# A helical minibinder against an archaeal ubiquitin-like domain

The target was a ubiquitin-like domain-containing protein from a Nitrososphaeria archaeon, possibly a single domain of the full protein.

Target sequence: MKVKVVPAVGGGSPIELEVSPSTTIGAIRAKVCAMKKLPPDTTRLTFRGRALKDTETLQEIGVEDGDKLVLITRTVGGSDCAC

The site spanned several strands and their adjoining loops, with nonpolar patches bordered by arginines. A 94-residue helical minibinder lay across it.

Starting design: GEEFTEDDIRELRRLFRKDPRALIRAMRRSRRKIALYLSKEQRELATDLINAFEARVAAGGGGSGDPVLMAIFESFLDVANQALATIKAIKANQ

This is the structural model for those sequences.
Amino acid sequence: MKVKVVPAVGGGSPIELEVSPSTTIGAIRAKVCAMKKLPPDTTRLTFRGRALKDTETLQEIGVEDGDKLVLITRTVGGSDCAC
Amino acid sequence: GEEFTEDDIRELRRLFRKDPRALIRAMRRSRRKIALYLSKEQRELATDLINAFEARVAAGGGGSGDPVLMAIFESFLDVANQALATIKAIKANQ
């Protein structure tokens, strides 16, 4: 099945992923964070106005083909580090 | 009272098209109105969505035609509509 992940940060466009209904939210979040170079601990995935738990599957939540998930982040002290 | 109604949803949608900066303030006011009808998790999510919207606007990521801004806003409306549904359910049982 295909899902769209909309990153609320990083200035990017929606990402389309091919996943199975048994795929966990944690796996999706980790993949998108790697692609966008985001710290996973600062992100959440949301669906229909709910924050999703990493242990839930797409099937359990009721996500269907073509649905959107929104990836949001919190700023943890900002990014003023010169790294 | 200061009940949150479908008119508030309609006003938020109008502001999204007209003035996204004014929308940020309106979203914060709406969150305050609905907070009693939200779980702690939903209140945190609503705050994070407003902050994400504000950060995207501040970074110059686009106006109301930005699909990412729209997705953030629609996610906030999903939370607000859940609160509105709870309000209506409470009133229907009175």

The binder's helix 3 faced target Arg44, Gly49, Arg50 and Arg74, while helix 4 ran past target Val6, Ala8, Arg48 and Gly49. Every structure here was modelled, and every verdict on binding came from a computed assessment of the interface, not an experiment. Each variant was made by mutating the best design so far and was compared with it.

## Helix 3 and the ends of helix 4

Glutamine in place of Glu44, tryptophan in place of Leu45 and glutamate in place of Asp48 were together predicted to be strongly deleterious. Leu45 had rested on target Gly49 and Arg50, and Asp48 had formed salt bridges with target Arg44 and Arg74, which Glu44 only grazed. The variant could not be placed reliably. A bulky indole or a lengthened acid may have spoiled the fit, but neither was tested alone.

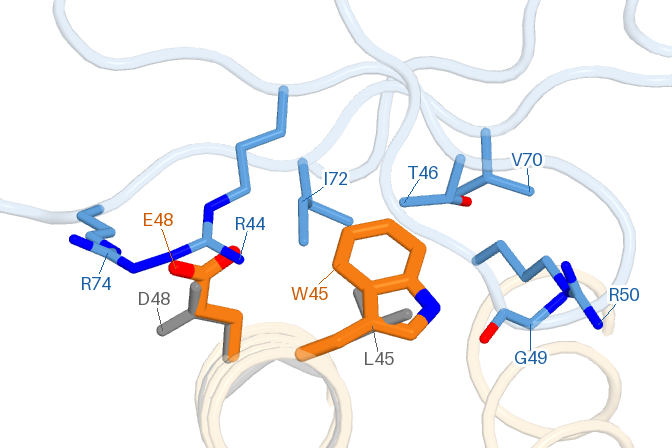
Tryptophan in place of Leu45 and glutamate in place of Asp48, overlaid on the earlier pose near target Arg44, Gly49, Arg50 and Arg74, with old side chains gray, new ones orange and target residues blue. Throughout, dashed lines are the polar contacts of just the one model drawn; the text counts only contacts that most of the models share.

Aspartate in place of Glu41, glutamate in place of Pro67 and asparagine in place of Gln82 gave a variant predicted to be beneficial. Positions 41 and 67 had lacked lasting contacts; now Asp41 formed a salt bridge with target Arg44 and Glu67 lay against target Pro14. Asn82 preserved the hydrogen bond to the backbone of target Arg48, and binder Asp48 also reached target Ile72. Credit could not be divided among the mutations, and all three were carried forward.

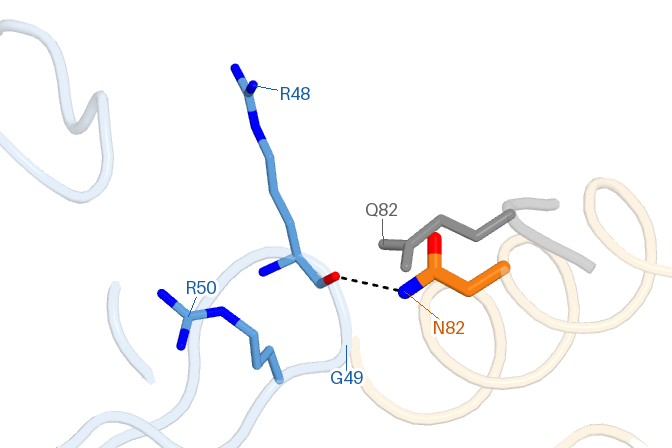
Asparagine in place of Gln82, beside target Arg48, Gly49 and Arg50.

## The N-terminus and helix 2

Serine in place of Gly1 and proline in place of Glu2 were predicted to be beneficial, and this became the best design so far. Neither loop position held a steady contact with the target before or after, so contacts did not explain the gain.

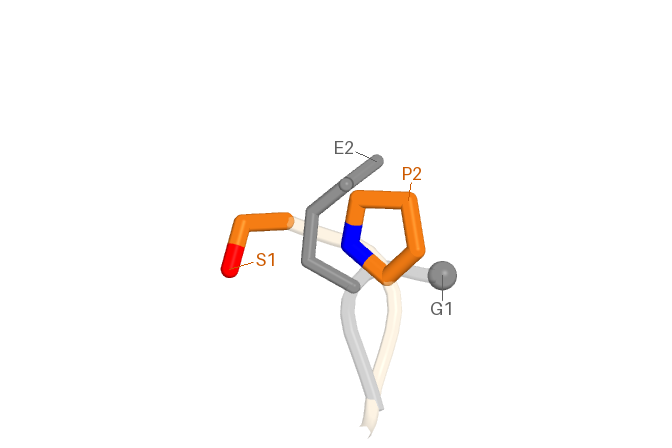
Serine in place of Gly1 and proline in place of Glu2, with the old binder overlaid on the new pose and no target residue close enough to draw.

With histidine in place of Arg31, the predicted effect was neutral. Neither side chain at this helix 2 position engaged the target consistently, and the arginine stayed.

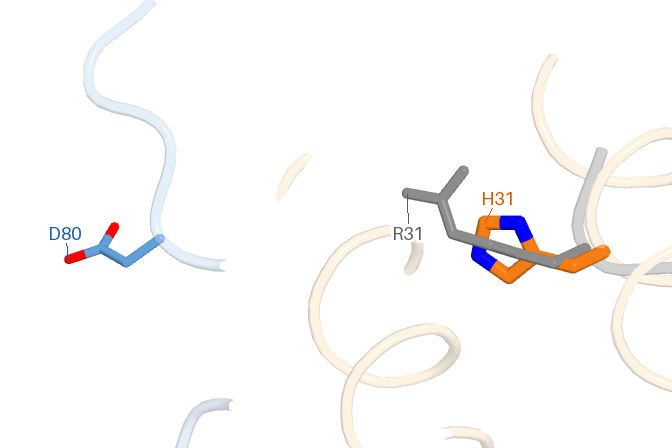
Histidine in place of Arg31, with target Asp80.

## The middle of helix 4

Threonine in place of Ser39 and valine in place of Ser75 were predicted to be neutral and were not kept. Loop position 39 remained out of contact. Ser75 had skimmed target Thr46, Gly49 and Val70, whereas valine packed against Val70. Binder Leu45, however, lost touch with target Thr46 and Gly49, perhaps offsetting that gain.

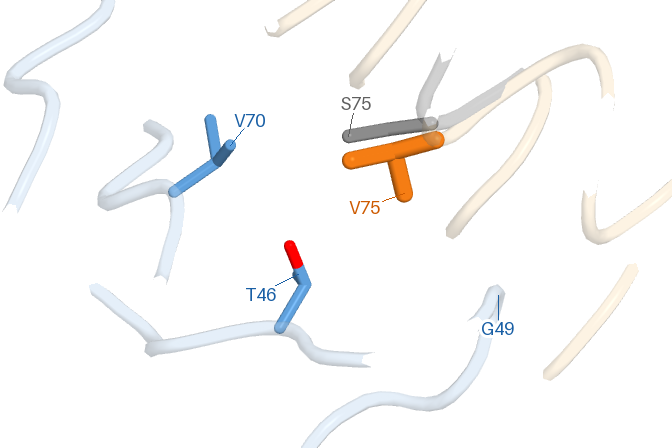
Valine in place of Ser75, facing target Thr46, Gly49 and Val70.

Methionine in place of Ala71 was predicted to be strongly deleterious. Alanine had sat against target Val6; methionine kept that contact and extended to target Lys68. The longer side chain probably crowded a spot where the helix needed to lie close to the sheet.

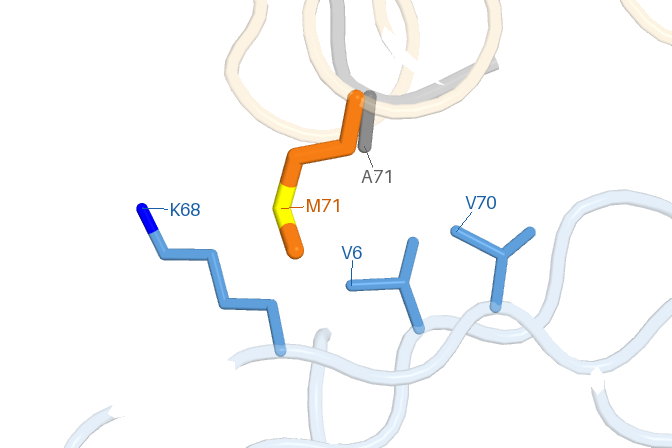
Methionine in place of Ala71, near target Val6, Lys68 and Val70.

## Across the face of the sheet

For isoleucine in place of Leu45, the prediction was neutral, and leucine was retained. Isoleucine still met target Thr46 and Arg50 but traded Gly49 for Ala51 and Ile72. Binder Ala52 gained contact with target Ala8, while binder Asp48 lost its packing against target Arg74 and Thr75 and its hydrogen bond to the Thr75 backbone. The changes apparently balanced.

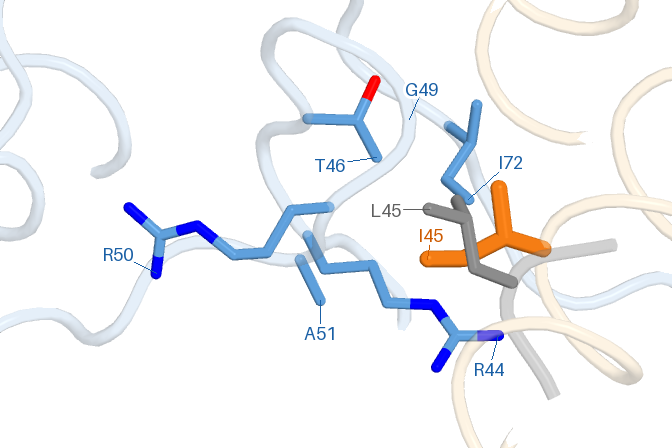
Isoleucine in place of Leu45, among target Thr46, Arg50, Ala51 and Ile72.

A variant with threonine in place of Glu44, methionine in place of Glu67 and histidine in place of Ala71 was predicted to be strongly deleterious. Thr44 gave up a marginal contact with target Arg44. Glu67 had paired with target Lys4 and leaned on target Pro14, and methionine did neither. His71 reached beyond target Val6 to Lys68, as methionine had there. Crowding, the lost salt bridge or both could have been responsible.

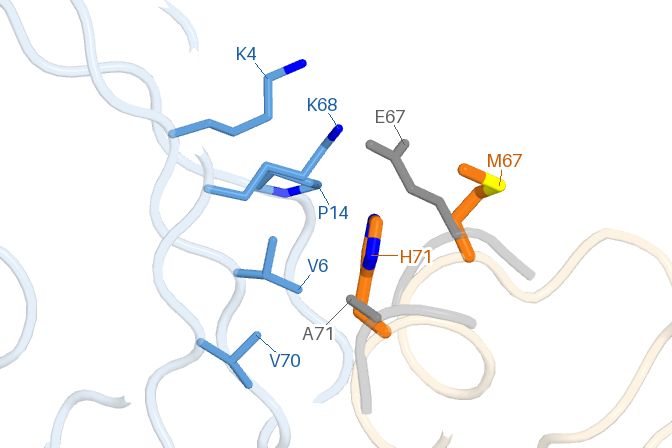
Histidine in place of Ala71 and methionine in place of Glu67, near target Lys4, Val6, Pro14 and Lys68.

## Helix 2 and the face of helix 4

Glutamate in place of Arg31 reversed a charge, was predicted to be neutral and was not adopted. The position still had no steady partner. Elsewhere, binder Glu44 gained a salt bridge with target Arg74, and binder Asp48 stopped packing against target Thr75.

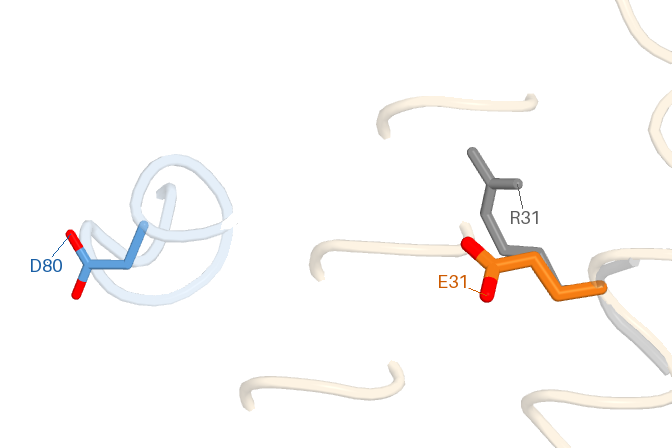
Glutamate in place of Arg31, with target Asp80.

Alanine in place of Ser75 was predicted to be beneficial and entered the best design so far. Both residues only brushed target Thr46, Gly49 and Val70, so contacts did not account for the difference. Alanine favors helices more than serine or valine does, and it may also have spared the cost of burying a hydroxyl.

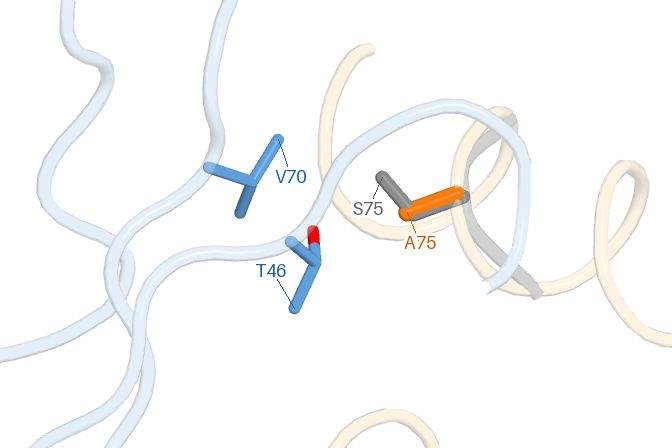
Alanine in place of Ser75, facing target Thr46 and Val70.

Isoleucine in place of Arg31, combined with leucine in place of Ala71, was predicted to be strongly deleterious. Position 31 again made no lasting contact. Leu71 added target Lys68 to the contact with Val6, and binder Glu67 came away from target Pro14. Given the earlier results at both positions, bulk at 71 was the likelier cause.

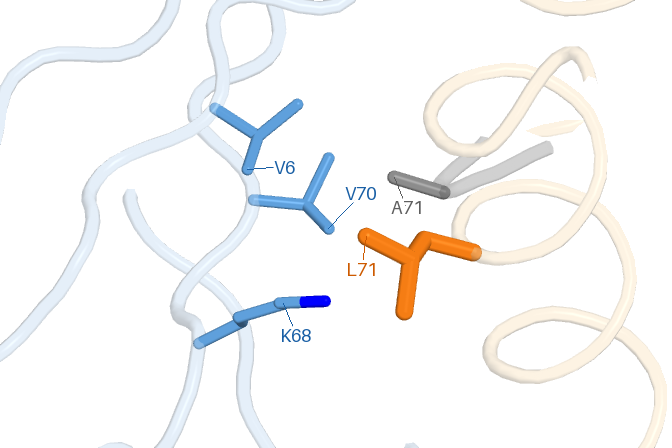
Leucine in place of Ala71, near target Val6, Lys68 and Val70.

## Helix 3 and the start of helix 4

The predicted effect of phenylalanine in place of Glu44 was neutral, so glutamate remained. A backbone hydrogen bond with target Arg44 gave way to packing against Gly78 in the target's tail, suggesting that position 44 did not need an acid.

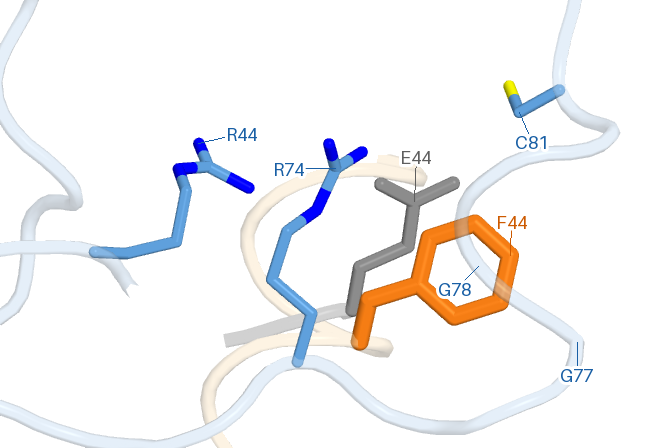
Phenylalanine in place of Glu44, near target Arg44, Arg74 and Gly78.

Aspartate in place of Leu45 and leucine in place of Ala52 were jointly predicted to be neutral and were set aside. Position 45 exchanged packing against target Thr46 and Arg50 for a salt bridge with Arg44 and contact with Ile72. Ala52 had scarcely reached target Ala8, whereas leucine covered Ala8, Ile72 and Thr75. Binder Ala75 also settled against target Val70. The new interactions may have compensated for those of Leu45.

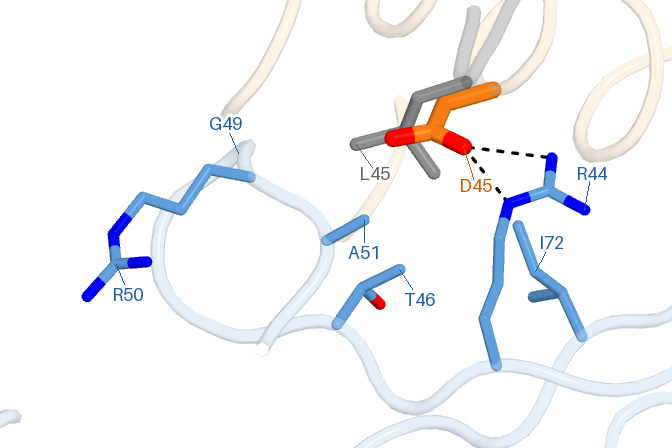
Aspartate in place of Leu45, near target Arg44, Thr46, Arg50 and Ile72.

Glutamine in place of Glu44 with isoleucine in place of Val68 was predicted to be neutral, and neither was kept. Gln44 lost the backbone hydrogen bond with target Arg44 and merely grazed target Thr75. Ile68, like valine, lay on target Val6 and Pro14. Binder Leu45 gained target Ile72, while binder Glu67 lost target Pro14. The tolerance of Gln44 suggested that Trp45 or Glu48 had caused the earlier loss of a reliable pose.

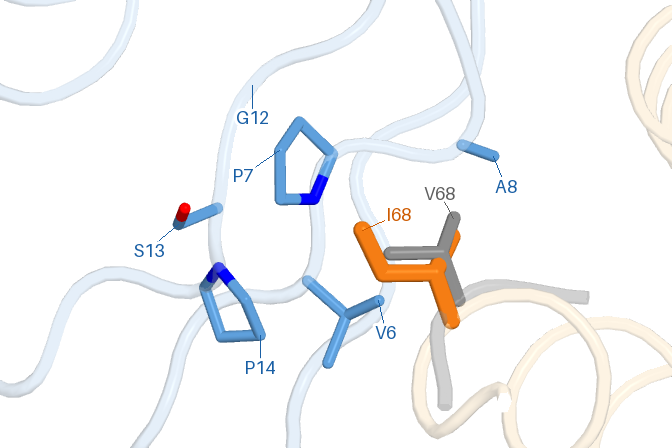
Isoleucine in place of Val68, beside target Val6 and Pro14.

## Along helix 4

Serine in place of Ala71 and valine in place of Ile72 gave a neutral prediction and were not carried forward. Ser71 stayed on target Val6 and added a hydrogen bond to target Lys68, while Val72 maintained the contact with target Ala8. Binder Glu44 gained a salt bridge with target Arg44. Touching Lys68 thus seemed acceptable when the side chain was small.

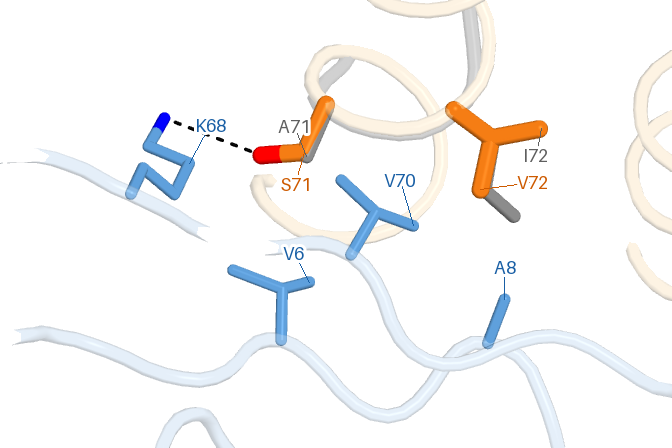
Serine in place of Ala71 and valine in place of Ile72, near target Val6, Ala8 and Lys68.

Glycine in place of Ala75 was predicted to be deleterious. The light contacts with target Thr46 and Val70 disappeared, leaving only a glancing one with Gly49. Removing the methyl group probably left a gap and loosened the helix.

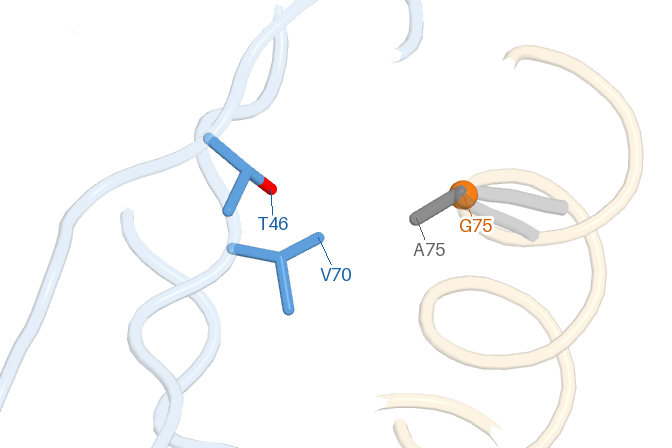
Glycine in place of Ala75, facing target Thr46 and Val70.

Arginine in place of Glu67, glycine in place of Ala71 and alanine in place of Val79 were predicted to be strongly deleterious. The original residues had engaged target Lys4 and Pro14, Val6, and Gly49, respectively, but the variant yielded no dependable pose. Repulsion from Lys4, a more flexible helix and reduced packing were all plausible, and could not be separated.

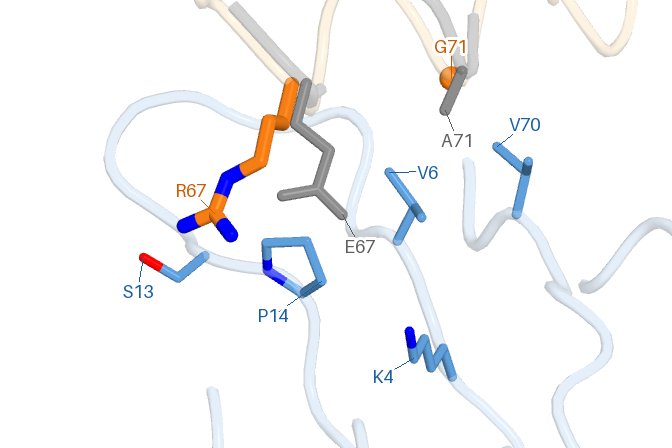
Arginine in place of Glu67 and glycine in place of Ala71, near target Lys4, Val6 and Pro14.

## The whole interface

The best design overall carried Ser1, Pro2, Asp41, Glu67, Ala75 and Asn82. It had a confidently modelled interface and was predicted to bind far better than the starting design.

Final design: SPEFTEDDIRELRRLFRKDPRALIRAMRRSRRKIALYLSKDQRELATDLINAFEARVAAGGGGSGDEVLMAIFEAFLDVANNALATIKAIKANQ

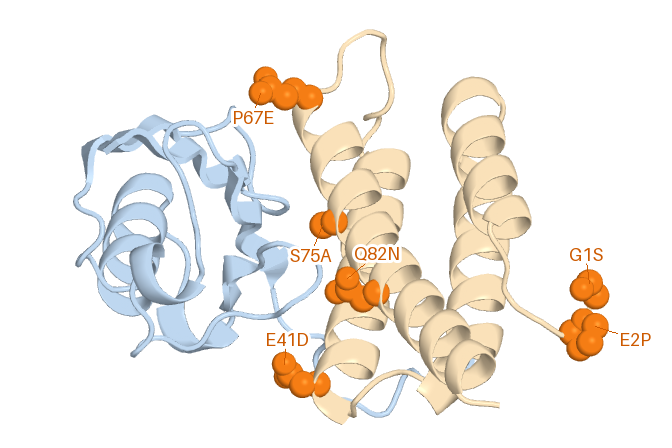
The final complex, with the target pale blue, the binder pale orange and the side chains that differ from the start as orange spheres.

The predictions favored acids facing the target's basic residues: binder Asp41 and Asp48 against Arg44, and Glu67 against Lys4. Binder Asp48 and Asn51 hydrogen-bonded to target Thr75, and binder Asn82 to the backbone of target Arg48, against which binder Asp78 packed. Aliphatic side chains supplied the rest, with binder Leu45 on target Thr46 and Arg50, Leu49 on Ile72, Val68 on Val6 and Pro14, Ile72 on Ala8, and Val79 on Gly49.

The clearest predicted preferences were for a small residue at binder position 71, either alanine or serine, and for alanine at 75. Positions 31 and 44 were tolerant. The predictions argued against bulk at 71 and glycine at 75. Less certainly, because these came only in combinations, they also argued against glycine at 71, losing the acid at 67, shrinking Val79, and pairing tryptophan at 45 with glutamate at 48.